# A helical minibinder against a Chloroflexota thioredoxin-domain protein

A tyrosine on a target loop marks this site, and the second and third helices of an 84-residue minibinder meet around it. The target is a thioredoxin domain-containing protein from Chloroflexota, and the sequence shown may be a single domain of it. The structures and binding effects described here, however plausible, are computed and not measured.

Target sequence: MGIKSKTDLYLPEFNFQNQNGVYISDSDFSSKLVLVTFMYTNCKTECPAALNELKNFEKIRNEYNDELNIIIFSIDPVNDTQLQVKNLLNKYELNNSLDYLIADKYDLKVIWEHFYVPVAYVQSKSLKDNLILHSIPAYLISNQNKFTLIYTEFDIDSIKVDIKNILN

Starting binder: GLTIEEIREKLAEFARRLAEKGTPLSRFLLFYVRAIKAALEDEAVGEYMMIVVEGLRRPARDDPLAREVIDYLERAGRELIARQ

This is the structural model for those sequences.
């Protein structure tokens, strides 16, 4: 079960390109339930596991007649190019199933801070991988109904239960 | 300087206080504090502390407990890095 937020952890304003170069904004989801999470293309351990689990969301999304959308915000804007993200998503057959959002680091930093995701560019890539891979957080957000469920770790089983309870 | 045992005890104290507060920021800080505590023997833990400080200082600035946690992590992180 996700933790219910009492305050303004709603989907913030953004207008970023996805893996296909299409601009996606917060307003595209104003009447939708949105699963938000965070990844980068050079993530070697926890991101592949989460991507495999997101294929299960495609089945769940179909059961809810597209009322559920999935957004991934990049945490490595330097290395997450549109091509690299597209190649990653195609490997997991997710390129048409979600929006992986790419922007420059200044725009993304606003998002990271909003969702309490600590990101810093240090000189050690291995340290960055180690620190990020302790957790892939997730948020289940309805701006229309003004609630957010928080998952400090990507727990697909808890997320699925909560989606079912929200969407019936 | 701070010993690993002193840091462990302080992080355990922070974990209890963050769990009691229950706000979203407190829940994320609790997760990171627990992860840091579990990794205190890892030579990279000081750098992890500094990444948490860098990423969460601004979100924490109007929350006294969160600021206290961030300030401590900054002190401990800098001391551990300096010992390398």
């Amino acid at each position: 079960m996700g933790i219910k937020s009492k305050t303004d952890l709603y989907l913030p304003e953004f207008n970023f390109q996805n893996q296909n170069g299409v601009y996606i904004s917060d307003s595209d989801f104003s009447s939708k339930l949105v699963l938000v999470t965070f990844m980068y293309t050079n993530c070697k351990t926890e991101c592949p596991a989460a991507l495999n689990e997101l294929k299960n969301f495609e089945k769940i999304r179909n059961e809810y007649n597209d009322e559920l959308n999935i957004i991934i915000f990049s945490i490595d804007p330097v290395n997450d190019t549109q091509l690299q993200v597209k190649n990653l998503l195609n490997k997991y057959e997710l390129n048409n199933s979600l929006d992986y959002l790419i922007a420059d680091k200044y725009d993304l930093k606003v998002i990271w801070e909003h969702f309490y995701v600590p990101v810093a560019y240090v000189q050690s890539k291995s340290l960055k991988d180690n620190l990020i891979l302790h957790s892939i957080p997730a948020y289940l957000i309805s701006n229309q109904n003004k609630f957010t469920l928080i998952y400090t770790e990507f727990d697909i089983d808890s997320i699925k239960v909560d989606i079912k309870n929200i969407l019936n | 300087g701070l010993t690993i045992e002193e840091i462990r005890e302080k992080l355990a104290e922070f974990a209890r206080r963050l769990a009691e507060k229950g706000t979203p920021l407190s829940r994320f800080l609790l997760f990171y504090v627990r992860a840091i505590k579990a990794a205190l023997e890892d030579e990279a833990v000081g750098e992890y502390m500094m990444i948490v400080v860098e990423g969460l200082r601004r979100p924490a600035r109007d929350d006294p407990l969160a600021r206290e946690v961030i300030d401590y992590l900054e002190r401990a992180g800098r001391e551990l890095i300096a010992r390398q």

## Helix 2 and the target's nonpolar patch

In trial 1, predicted affinity following L25P decreases relative to the starting design. Binder L25 sits early in helix 2 against target Y116, and proline keeps that contact. Nearby, binder F28 loses target P137, while binder A35 gains target H134. Proline lacks a backbone NH and may slightly distort the helix.

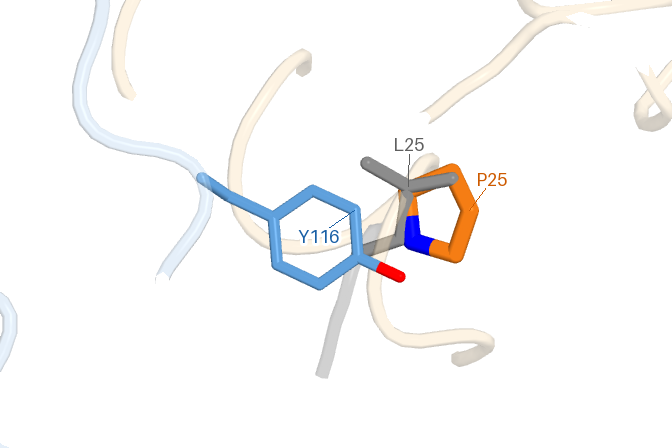
L25P beside target Y116, with the old side chain in gray, the new one in orange and the target in blue. Each close-up shows one of several predicted models, with close polar atoms joined by dashes; a bond that most other predictions lack is treated as absent in the text.

In trial 2, introducing F31H is predicted to improve binding, and the change is carried forward. The helix 2 phenylalanine lies against target H134, S135, T152 and E153. Histidine gives up H134 but adds a hydrogen bond to S135, suggesting that these polar neighbours suit a polar ring.

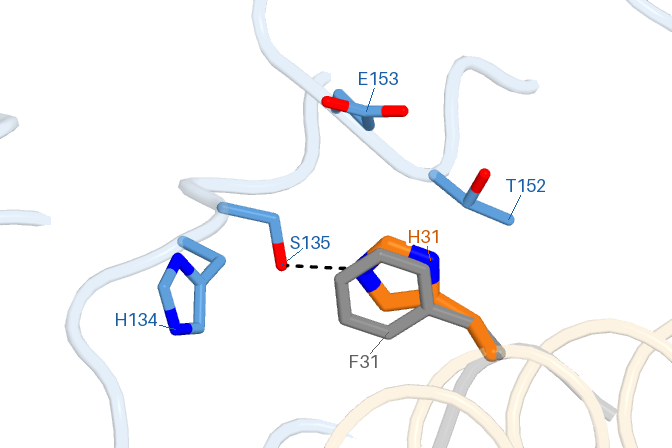
F31H with target H134, S135, T152 and E153.

The F28K mutant of trial 3 should bind far less avidly than the best design so far. Binder F28, also on helix 2, rests in a largely nonpolar patch formed by target Y116, P137, Y139, I150 and T152. Lysine only grazes target S135, the binder shifts, and binder P24, H31 and Y32 lose contacts. A flexible, charged chain probably cannot replace the ring here.

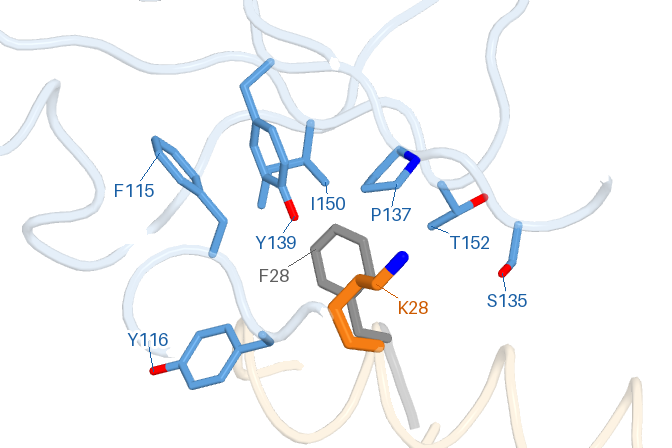
F28K with target Y116, S135, P137, Y139, I150 and T152.

## Helices 2 and 3 along the target's loops

In trial 4, computed affinity following A44D stays about level with the best design so far, which keeps its alanine. This helix 3 position is marginal either way: alanine just brushes target L131, and aspartate S126 and L127. Binder E54 loses its contact with target A120 at no evident cost.

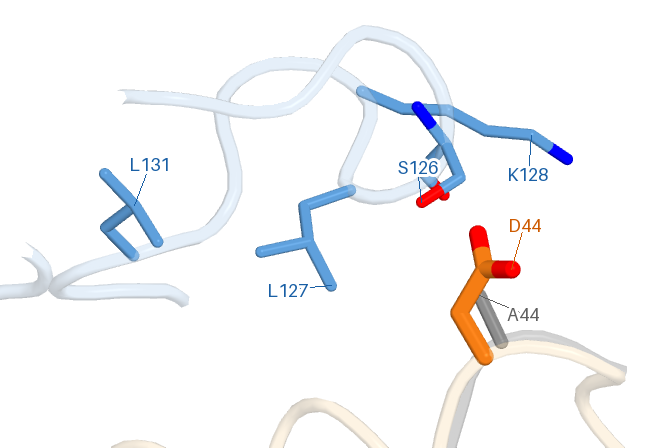
A44D near target S126, L127, K128 and L131.

In trial 5, L25V greatly impairs predicted binding. Valine touches target Y116 as leucine does, so the contacts do not explain the drop. Both valine and proline are shorter than leucine and less favorable within a helix, which may be why neither serves here.

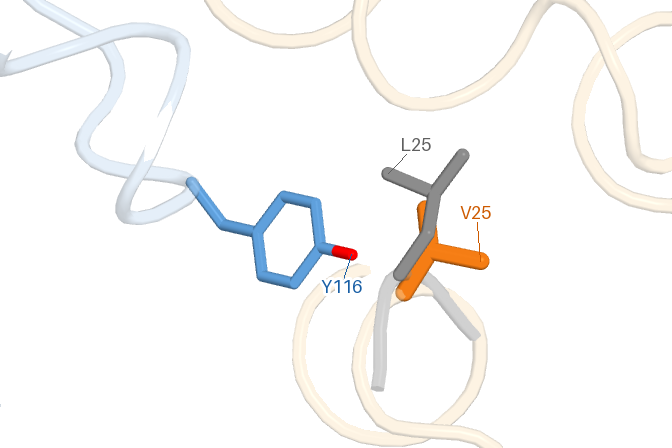
L25V beside target Y116.

The Y48E mutant of trial 6 is expected to bind less avidly than the best design so far. The helix 3 tyrosine lies against target L131 and I132, whereas glutamate reaches only I132. Binder H31, E54 and R58 also lose contacts. A carboxylate is probably a poor partner for this greasy stretch of loop.

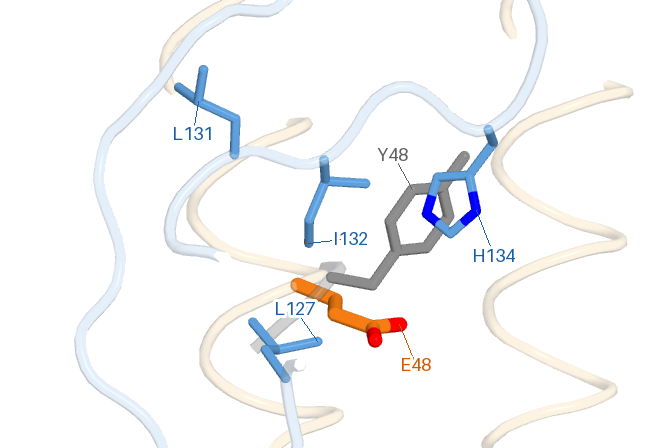
Y48E with target L127, L131, I132 and H134.

In trial 7, modelled affinity is roughly maintained after R27K, and the change is not kept. Arginine and lysine both lean from helix 2 onto target I3, so the guanidinium group seems to add nothing special.

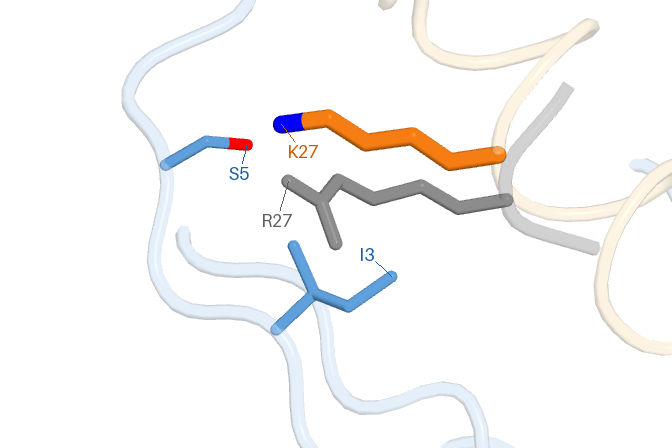
R27K with target I3 and S5.

In trial 8, introducing Y32F on helix 2 impairs predicted binding. Both rings touch target P118, but phenylalanine lacks the hydroxyl that hydrogen-bonds to the backbone of target Y116. Binder P24, A35 and L56 gain contacts while H31 and I51 lose some. The missing hydrogen bond is the likeliest cause.

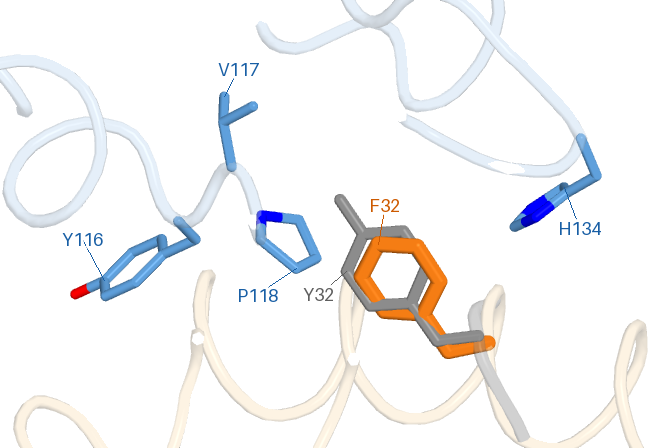
Y32F with target Y116, V117, P118 and H134.

The F28R mutant of trial 9 is predicted to bind much less avidly than the best design so far. It cannot be placed on the target with confidence, so its contacts are unknown. As with lysine, the probable difficulty is a charge where the ring met the nonpolar patch.

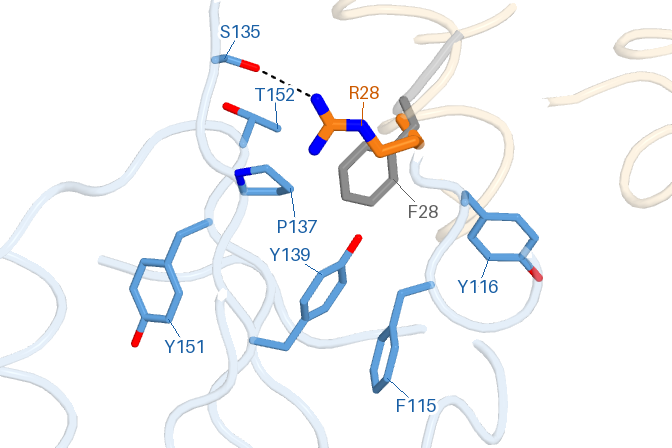
F28R with target F115, Y116, P137, Y139 and T152.

In trial 10, predicted affinity increases following E47D, which joins F31H in the best design so far. Glutamate at this helix 3 position touches target K128. Aspartate instead sits against target S124 and L127 and hydrogen-bonds to S124. The charge is unchanged, so the shorter reach probably positions the carboxylate better.

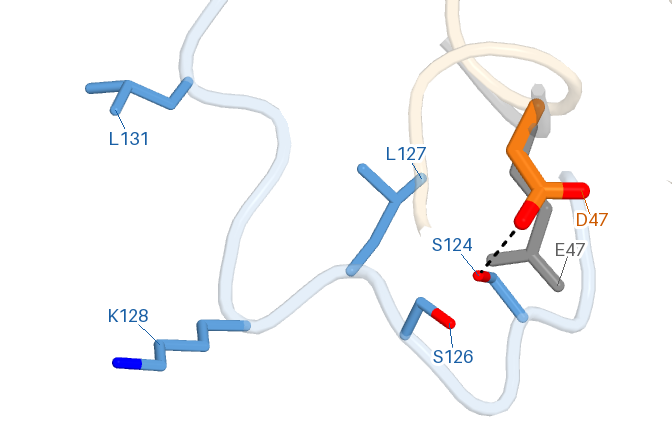
E47D with target S124, L127 and K128.

## The hydrophobic middle of the interface

In trial 11, F28K, now introduced into the binder carrying D47, again severely impairs predicted binding. Phenylalanine still spans the patch around target P137, Y139 and I150, while the lysine variant has no reliable placement. The new hydrogen bond on helix 3 apparently cannot make up for the ring.

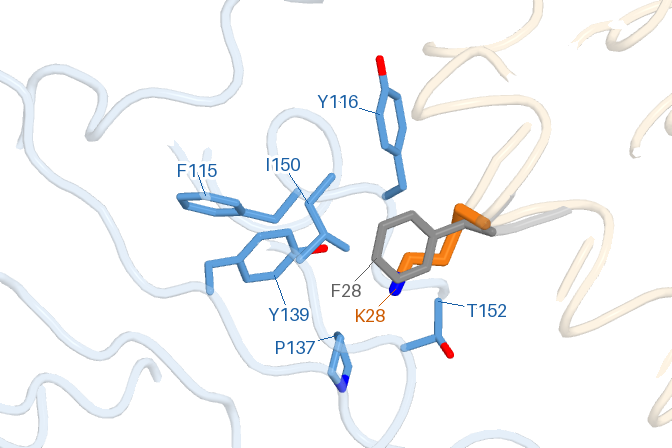
F28K laid onto the earlier design's pose, with target Y116, P137, Y139, I150 and T152.

The I51F mutant of trial 12 is expected to bind far less avidly than the best design so far. The helix 3 isoleucine fits against target P118, A120, V122 and L133. Phenylalanine trades V122 for L131 and I132, and binder H31 loses its packing against target S135. The ring touches more residues but may be too bulky to let the helices seat well.

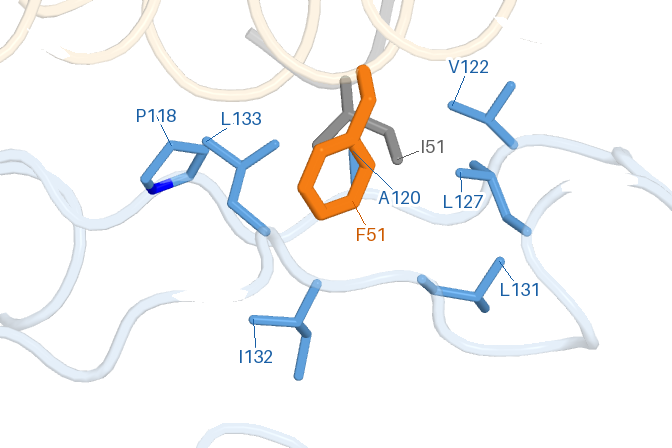
I51F with target P118, A120, V122, L131, I132 and L133.

## The rim and the target's N-terminal segment

In trial 13, computed affinity rises following A35L, and the change is kept. On helix 2, alanine only skims target I132, and leucine is just as lightly in touch with L133 and S135. A hydrogen bond also appears between binder Q84 and target S126. These faint or remote contacts do not clearly explain the gain.

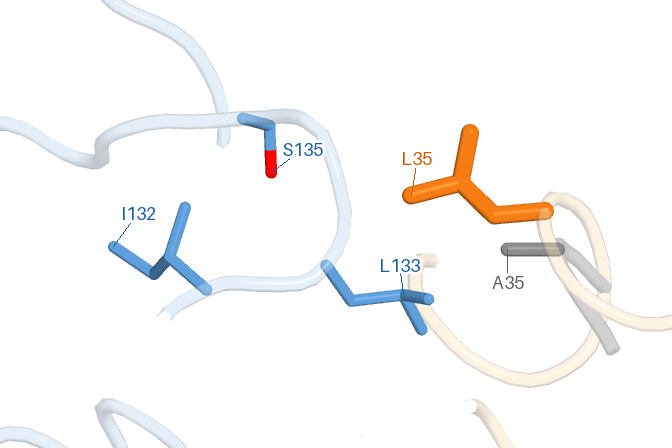
A35L near target I132, L133 and S135.

In trial 14, R27I is predicted to improve binding and is also carried forward. Arginine rests on target I3 alone, while isoleucine adds S5 and I150. Binder G22 gains a backbone-to-backbone hydrogen bond with target K6, and binder P24 meets S5, though the Q84 bond disappears. Since lysine made little difference, a compact, uncharged side chain may be what lets the target's N-terminal segment settle closer.

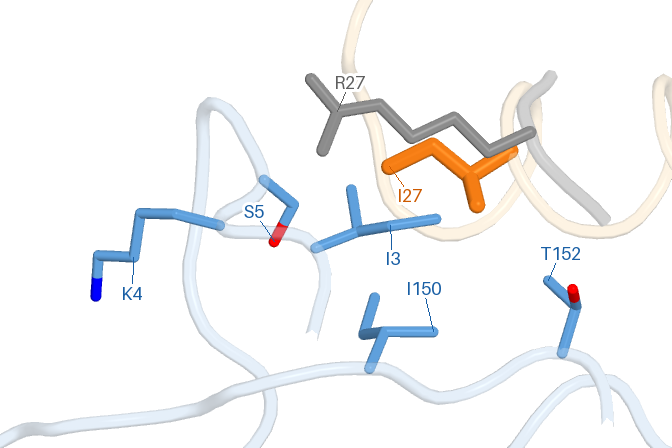
R27I with target I3, S5 and I150.

The P24S mutant of trial 15 is predicted to bind less avidly than the best design so far. Near the start of helix 2, proline nestles among target S5, T7, L9, Y116 and I150. Serine keeps Y116 and hydrogen-bonds to S5 and T7, but lets go of L9 and I150. Binder G22 loses its backbone bond, and binder I27 parts from target S5 and I150. The new polar bonds apparently do not repay these losses.

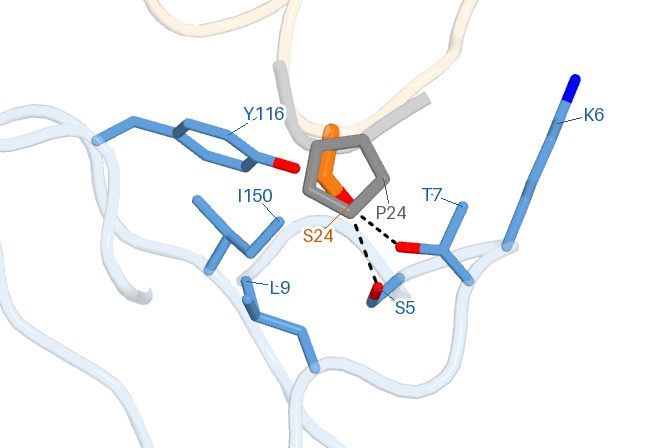
P24S with target S5, K6, T7, L9, Y116 and I150.

In trial 16, predicted affinity is about the same following K21Q, and lysine stays. Either side chain at this helix 1 position scarcely reaches target K6, which fits the lack of effect.

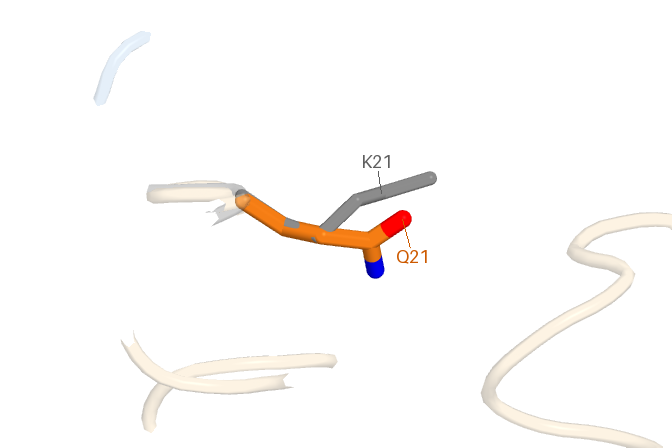
K21Q, with no target residue near enough to be drawn.

In trial 17, introducing E54A has no clear effect on modelled binding, so glutamate stays. It lies on helix 3 against target A120, whereas alanine makes only glancing contact with K109 and A120. The glutamate's contact seems dispensable.

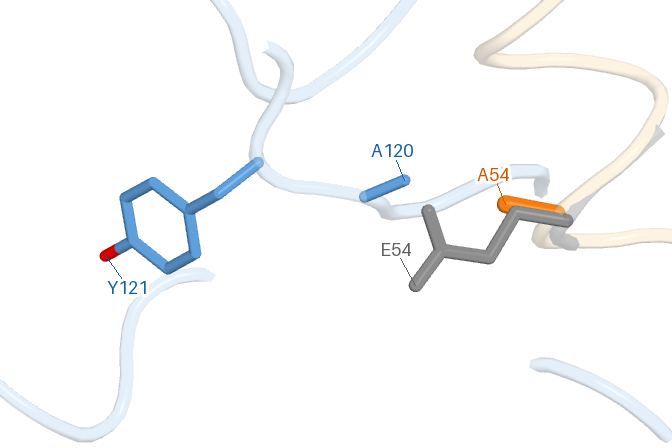
E54A with target A120 and Y121.

## The whole interface

The best design overall combines R27I, F31H, A35L and E47D. It is predicted to bind far better than the starting design, and its interface is modelled with confidence.

Final binder: GLTIEEIREKLAEFARRLAEKGTPLSIFLLHYVRLIKAALEDEAVGDYMMIVVEGLRRPARDDPLAREVIDYLERAGRELIARQ

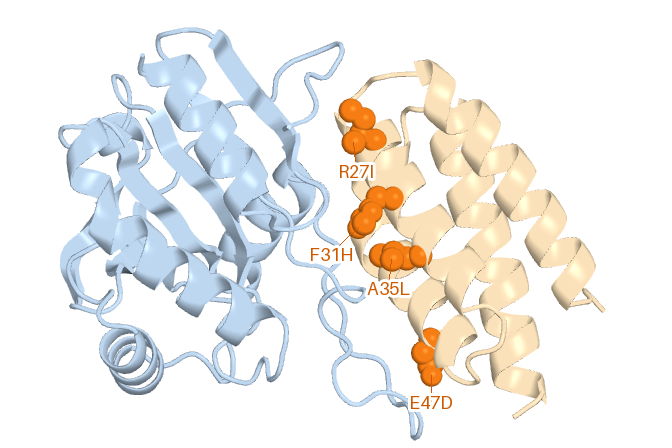
The final complex, with the target in pale blue, the binder in pale orange and side chains that differ from the start as orange spheres.

## What this target wants from a binder

The predictions favor a closely fitted nonpolar center. Binder F28 supplies an aromatic ring to the patch of target Y116, P137, Y139 and I150, with L25 alongside Y116. On helix 3, they prefer isoleucine at 51 against target P118, A120 and V122, and tyrosine at 48 along the same loop region. Toward the target's N-terminus, they favor proline at binder position 24 and a branched hydrophobic residue at 27.

Around that center, they reward well-placed hydrogen bonds: binder Y32 to the backbone of target Y116, binder H31 to target S135, and binder D47 to target S124. Leucine is favored at binder position 35 for unclear reasons, while positions 21, 44 and 54 tolerate the changes tried.

In the binder, the predictions argue most strongly against a positive charge at 28, a bulky ring at 51 and valine at 25. They also disfavor proline at 25, serine at 24, glutamate at 48 and removing the hydroxyl at 32.